The target was the single-stranded DNA-binding protein of Acidithiobacillus.

Target sequence: MFSKNNAEVIGFLGNDPEVRYSPSGNGVANLRVATSERRKNKDGDYEDHTEWHAVVVLGKQVEHVAKLRKGAYILVEGRLQTRKWQDKEGADRYTTEIVANRVGFLEKKSATDADNEPASEEEGF

Starting minibinder sequence: GKKFSKNQLNIAIRIFKYYMKNGGKLDDDVLYRAIVEDKEYSKKERRRIVKEARKLLRDMKKEFKKNPKEVLKQAREKGLSPVDIVRLEIILEE

Computed backbone of the complex, before any changes:
């Protein structure tokens, strides 16, 4: 029986990466990546829909992504992973993230325009 | 050595989550949020919740210092992912 778990997103960082290292040198980086698409709503109008992806990076790539800043344009390839946990009242809760195998740095179409744009989170939307 | 339930290990993972969101500072608010998430309790319950979370974290740190490989083995056997193992390592060394 064949199975495949592959997730790929191309989008923009919503904040600087959150990076920490264990004393043994193992690192983790949390990325928050925005992707955007135009969708037709039930009234027939088009509106932007932004999806936020929790991405985690382990290992050697942590040092690569630590250099990134909010607004960076990146490609993420990895796998989906869901953790089930119970809150204080015993209700089931789920957390899904992309565990990155690869993070590629992409060039924005116009770097000078990007420097002048306020809160350019919507560029890829 | 002392054994920890999957729920106790997941509390440590949530402590890591809020520790990261708090700029890498482990304080009472981090401990509180790890237990209650998006809910809110009275000042009296908050104090009790923080005290219990601090004790759990202290117990885990003590056991991790004594036998770190065994704590991580427990975590893997209870289904914590490789990502969560690194997170656990970081927060227990904090």
């Amino acid at each position: 029986m064949f199975s495949k778990n592959n997730a790929e997103v191309i989008g923009f960082l919503g904040n600087d990466p959150e990076v920490r290292y264990s004393p043994s040198g193992n690192g983790v980086a949390n990325l928050r990546v925005a992707t955007s698409e135009r969708r037709k709503n039930k009234d027939g109008d088009y509106e932007d829909h932004t999806e936020w992806h929790a991405v985690v990076v382990l290992g050697k790539q942590v040092e690569h992504v630590a250099k990134l800043r909010k607004g960076a344009y990146i490609l993420v390839e990895g796998r989906l992973q869901t953790r089930k946990w119970q809150d204080k009242e015993g209700a089931d809760r789920y957390t899904t993230e992309i565990v990155a195998n690869r993070v590629g740095f992409l060039e924005k179409k116009s770097a000078t325009d990007a420097d002048n744009e306020p809160a350019s989170e919507e560029e890829g939307f | 050595g002392k054994k920890f339930s999957k729920n106790q290990l997941n509390i440590a993972i949530r402590i890591f989550k809020y520790y990261m969101k708090n700029g890498g500072k482990l304080d009472d608010d981090v401990l509180y949020r790890a237990i209650v998430e998006d809910k809110e309790y009275s000042k009296k319950e908050r104090r009790r919740i923080v005290k219990e979370a601090r004790k759990l974290l202290r117990d885990m740190k003590k056991e991790f210092k004594k036998n770190p490989k065994e704590v991580l083995k427990q975590a893997r056997e209870k289904g914590l992912s490789p990502v969560d193992i690194v997170r656990l390592e970081i927060i227990l060394e904090e």

All structures and outcomes described here were predicted by a model, and none came from an experiment.

The first candidate carried D84Y in helix 5 of the binder, where the aspartate had rested against target R83 and formed a salt bridge with it. The calculation strongly disfavored the change, and the starting design remained the running best. The variant could not be placed on the target with confidence. A bulky, neutral ring was probably a poor substitute for a carboxylate beside an arginine.

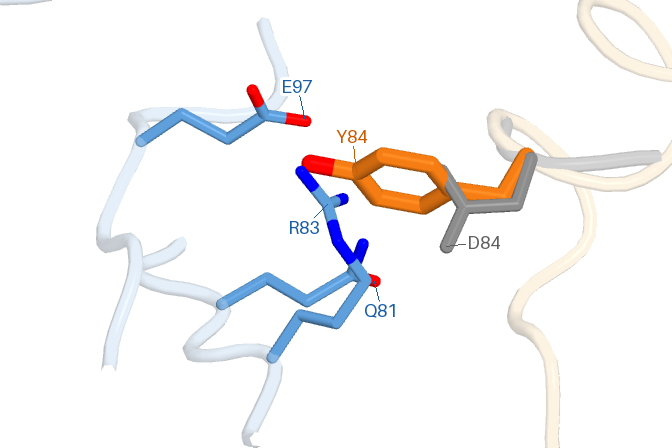
D84Y is overlaid on the earlier pose near target Q81, R83 and E97, with the old side chain in gray, the new one in orange and target residues in blue. Dashes in these pictures mark polar contacts in a single prediction; some don't hold up in repeat predictions, and the text doesn't count them.

I49V shortened a helix 3 side chain that lay against target K88. Predicted binding was reduced, and no reliable pose emerged. Valine may have been too short to meet the hydrocarbon stem of the lysine, or to support the binder's own fold.

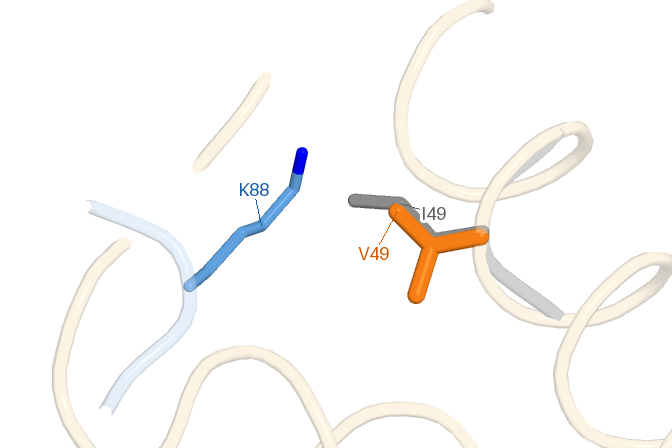
I49V is overlaid on the earlier pose beside target K88.

In helix 1, R14K replaced an arginine that leaned on target W85. Predicted binding fell sharply, and the binder's position became uncertain. Lysine kept the charge but lacked the flat guanidinium group that can lie along an indole ring, which may have mattered.

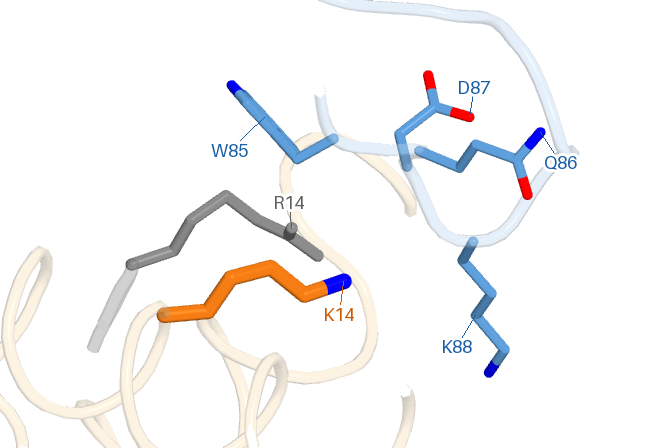
R14K is shown with target W85, Q86, D87 and K88.

R14Q exchanged the same arginine, with its contact to target W85, for a neutral amide. This candidate was strongly favored by the calculation and became the running best. The glutamine still lay against target W85 and formed hydrogen bonds to it and to target R83. Binder N7 gained a hold on target Q86, including a hydrogen bond to its backbone, and binder N10 met target R83, while binder I35 drew away from target K88. Glutamine plausibly offered a flat, polar end group without bringing positive charge near the target's arginine.

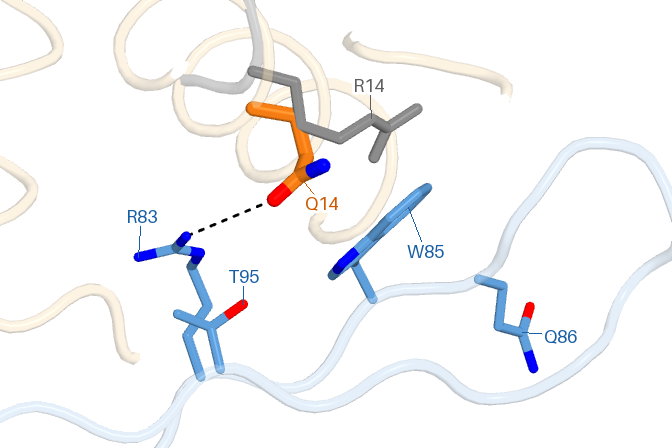
R14Q is shown with target R83, W85, Q86 and T95.

The loop change G23A added a methyl group to a residue whose backbone was hydrogen-bonded to target R20. Predicted binding was essentially unchanged, and glycine was retained. The bond persisted, as might be expected of one that needed no side chain.

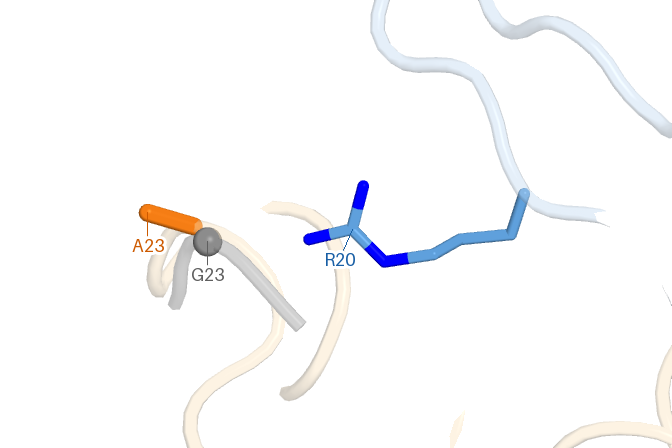
G23A is shown beside target R20.

I90A trimmed a helix 5 residue nestled against target R20, Y21, S22 and V28. A large reduction in predicted binding followed. Alanine only grazed target S22, and binder V86 and E89 lost their packing against target N26 and S22, respectively. The isoleucine had apparently filled a space that helped seat this part of the helix.

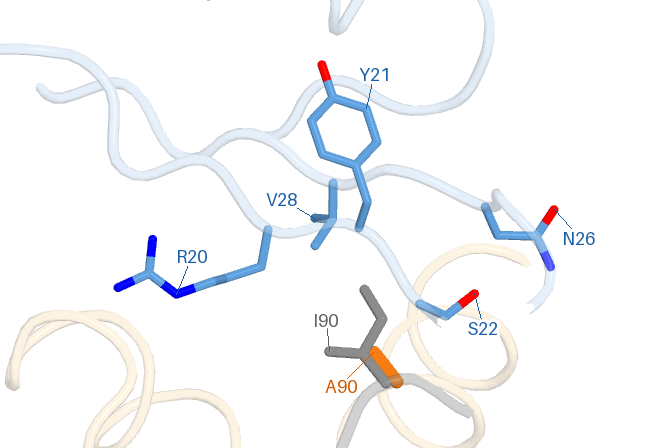
I90A is shown with target R20, Y21, S22, N26 and V28.

One turn earlier, V86E put a charge in place of a valine that touched target N26 and L58. The calculation disfavored it. Glutamate kept the contact with target L58 but not N26, and binder E89 lost its hydrogen bond to that asparagine. A carboxylate was probably costly to shield from water beside a leucine, with no salt bridge in return.

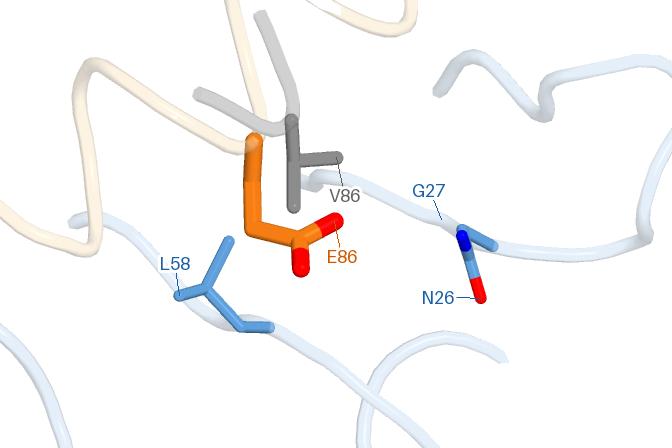
V86E is shown with target N26, G27 and L58.

K17Q altered a helix 1 lysine that only brushed target T95. Predicted binding was improved, and this candidate, which also carried R14Q, became the running best. The new glutamine formed hydrogen bonds to target N30 and E97. Binder R87 also bonded to target N30, and binder D84 no longer sat close to the like charge of target E97. An amide can both donate and accept hydrogen bonds, which likely let it join a polar network that the lysine had left unused.

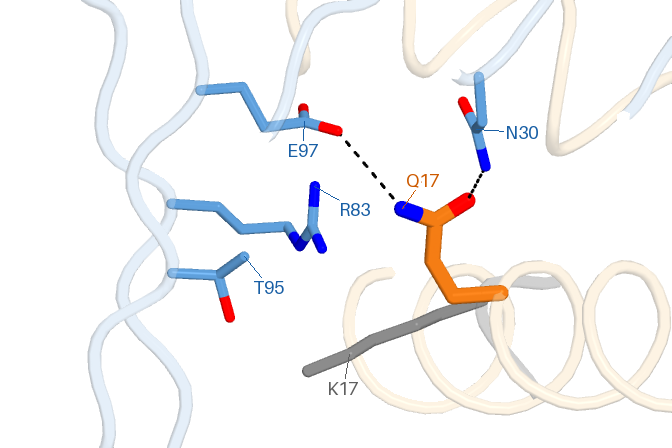
K17Q is shown with target N30, R83, T95 and E97.

E37A removed a loop glutamate that touched target W85 and paired with target R93. Predicted binding stayed about level, so the change was not adopted. Alanine still met the tryptophan, as did binder I11, while binder I35 gained packing and a backbone hydrogen bond with target K88. Either the salt bridge contributed little or these contacts offset its loss.

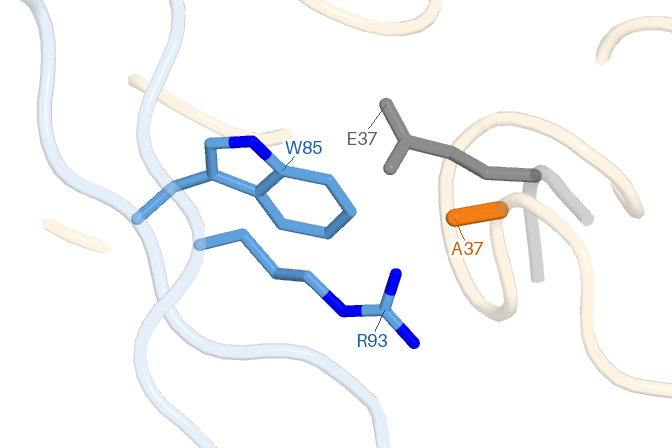
E37A is shown with target W85 and R93.

N10L replaced a helix 1 asparagine that lay against target R83 and was hydrogen-bonded to the backbone of target K84. The calculation showed no real preference, and the running best stood. Leucine gave up the hydrogen bond but contacted both target R83 and W85. Binder I11 also reached the tryptophan, and binder Y19 bonded to target R20. Nonpolar contact seemed to substitute about evenly for the polar one.

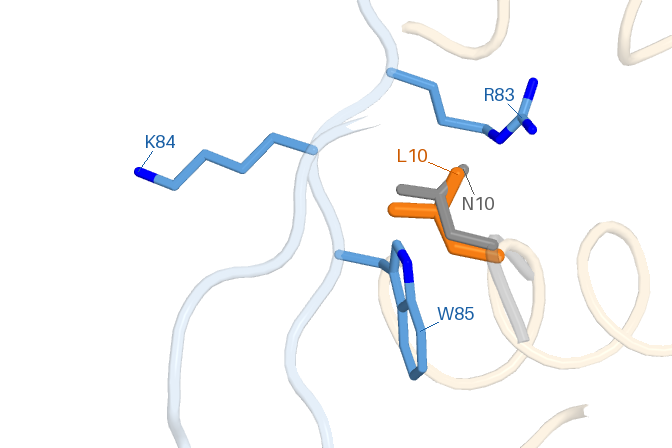
N10L is shown with target R83, K84 and W85.

Near the binder's N-terminus, K3N changed a lysine that had no lasting contact with the target. Predicted binding was effectively the same, and the change was set aside. The asparagine was equally uninvolved, consistent with a position outside the interface.

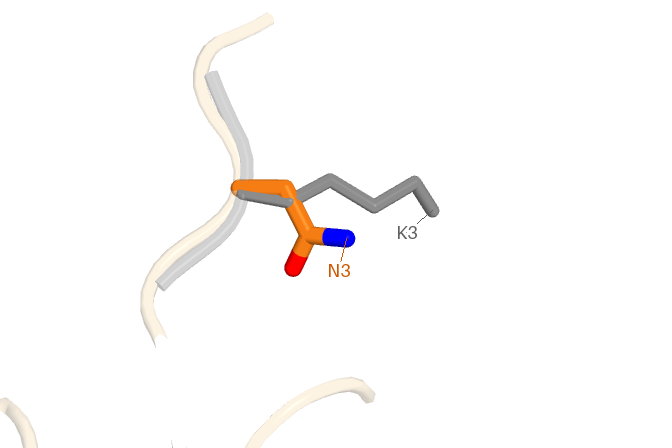
K3N is shown with no target residue near enough to be drawn.

I90Y introduced an aromatic ring where isoleucine now rested on target R20, Y21 and S22. It was heavily disfavored by the calculation. Tyrosine lay against target S22, N26, G27 and V28 and formed hydrogen bonds to the backbone of N26 and G27, but it had left target R20 and Y21. Binder E89 lost its bond to target S24, and binder D84 pressed against target R83 while approaching the like-charged target E97. The ring was probably too large for the original site, and its new bonds did not make up for the altered fit.

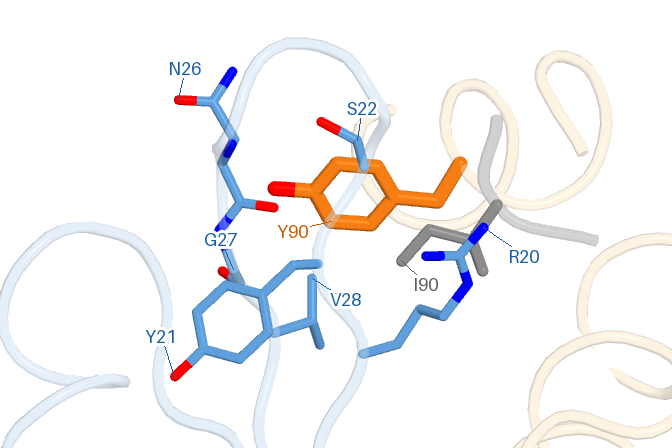
I90Y is shown with target R20, Y21, S22, N26, G27 and V28.

In helix 2, I35M replaced a residue in only glancing contact with target W85, D87 and K88. Predicted binding hardly moved, and isoleucine stayed. The methionine's backbone formed a hydrogen bond with that of target K88. Binder I11, Y19 and V36 gained contacts with target W85, R20 and K88, respectively, while binder E37 lost its salt bridge to target R93. This edge of the interface appeared able to rearrange with little net effect.

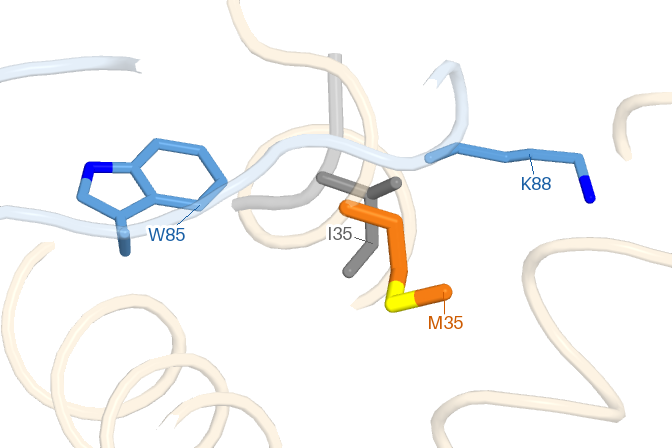
I35M is shown with target W85 and K88.

I13Q placed an amide at a helix 1 position that rested on target R83. This reduced predicted binding. Glutamine still touched the arginine, but binder D84 traded its salt bridge there for a hydrogen bond to target Q81, and binder R87 and E89 lost their bonds to target N30 and S24. New contacts from binder N7 to target W85 and from binder Q14 to target T95 did not compensate. Isoleucine may have held the arginine's stem in a position suited to the salt bridge.

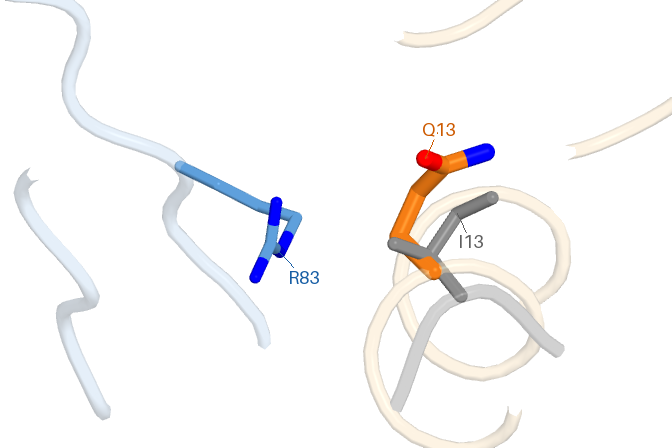
I13Q is shown beside target R83.

R87P removed a helix 5 arginine that formed a salt bridge with target E97 and a hydrogen bond with target N30, although it also lay near the positive target R83. Predicted binding was greatly reduced. Proline scarcely reached target V28, and binder V83, V86 and E89 lost contacts with target V56, L58 and S24, respectively. Binder Q14 gained a bond to target T95. Because proline both removed the polar contacts and probably distorted the helix, the two costs could not be separated.

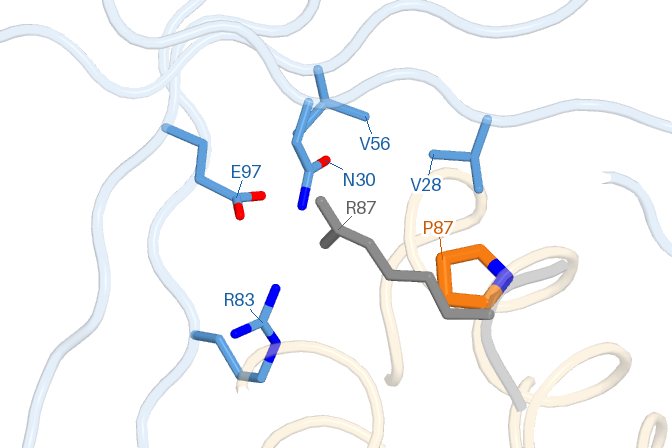
R87P is shown with target V28, N30, V56, R83 and E97.

I90L substituted an isomer for the isoleucine that lay on target R20, Y21 and S22. The calculation rated the two about equally, and isoleucine was kept. Leucine preserved those contacts and also touched target V28. Together with the alanine and tyrosine candidates, this suggested that a medium-sized aliphatic group mattered more than its exact branching.

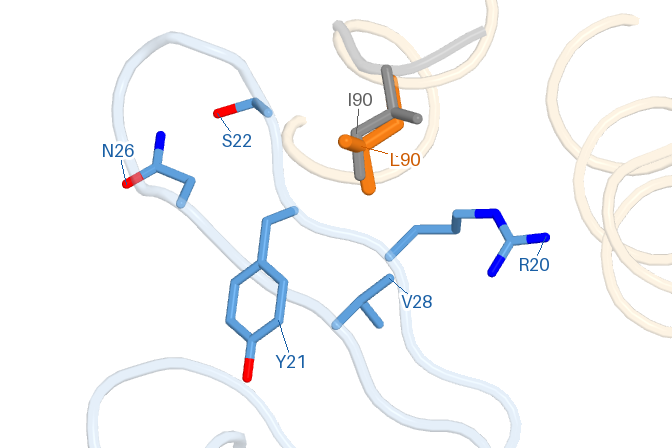
I90L is shown with target R20, Y21, S22, N26 and V28.

Q17N shortened the glutamine that was hydrogen-bonded to target N30 and E97. The candidate was disfavored by the calculation. Asparagine made only faint contact with target N30 and R83, binder R87 lost its bond to target N30, and binder D84 again approached target E97. Binder V86 and I90 did gain contact with target V28. The amide evidently needed glutamine's extra methylene to reach its partners.

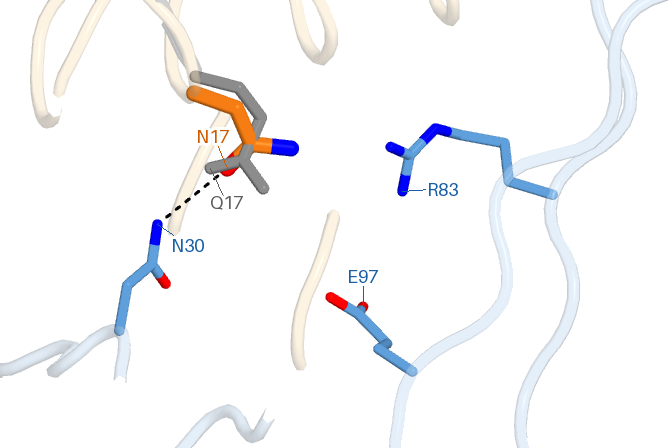
Q17N is shown with target N30, R83 and E97.

V83T introduced a hydroxyl group into a helix 5 residue seated on target V56 and V99. Predicted binding was about unchanged, and the running best was retained. Threonine lay against target V56 and L58, and binder I90 picked up target V28. Its valine-like shape probably allowed it to occupy much the same nonpolar patch.

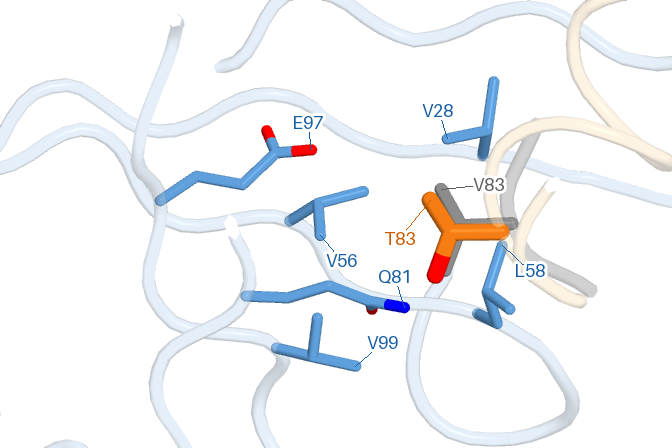
V83T is shown with target V28, V56, L58, Q81, E97 and V99.

The best design overall carried R14Q and K17Q. Its predicted binding was greatly improved over the start, and its interface was modelled with confidence.

Final sequence: GKKFSKNQLNIAIQIFQYYMKNGGKLDDDVLYRAIVEDKEYSKKERRRIVKEARKLLRDMKKEFKKNPKEVLKQAREKGLSPVDIVRLEIILEE

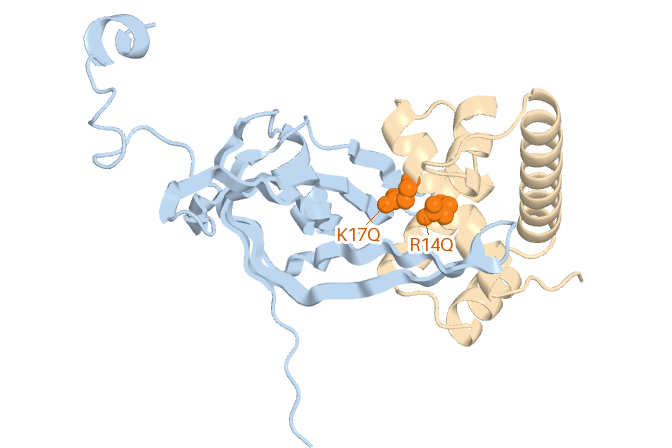
The final complex is shown with the target in pale blue, the binder in pale orange and the changed side chains, Q14 and Q17, as orange spheres.

The predictions favored a binder that engaged this target chiefly through helices 1 and 5. In helix 1, they preferred glutamine to a basic residue at position 14, against target W85, although its earlier hydrogen bonds were not evident in the final model. At position 17, they favored an amide long enough to reach target N30 and E97. Isoleucine suited position 13, beside target R83, better than glutamine did.

In helix 5, the calculations favored acidic D84 opposite target R83 and basic R87 opposite target E97, though each was tested against only one drastic replacement. They also favored a small nonpolar residue at binder position 86, against target L58, and isoleucine or leucine at position 90, against target R20 to S22. In helix 3, isoleucine was preferred at position 49, beside target K88. Binder positions 3, 10, 23, 35, 37 and 83 tolerated the changes tried. On the predictions, the choices to avoid were shorter side chains at 17, 49 and 90, aromatic bulk at 84 and 90, a polar group at 13, lysine at 14, negative charge at 86 and proline at 87.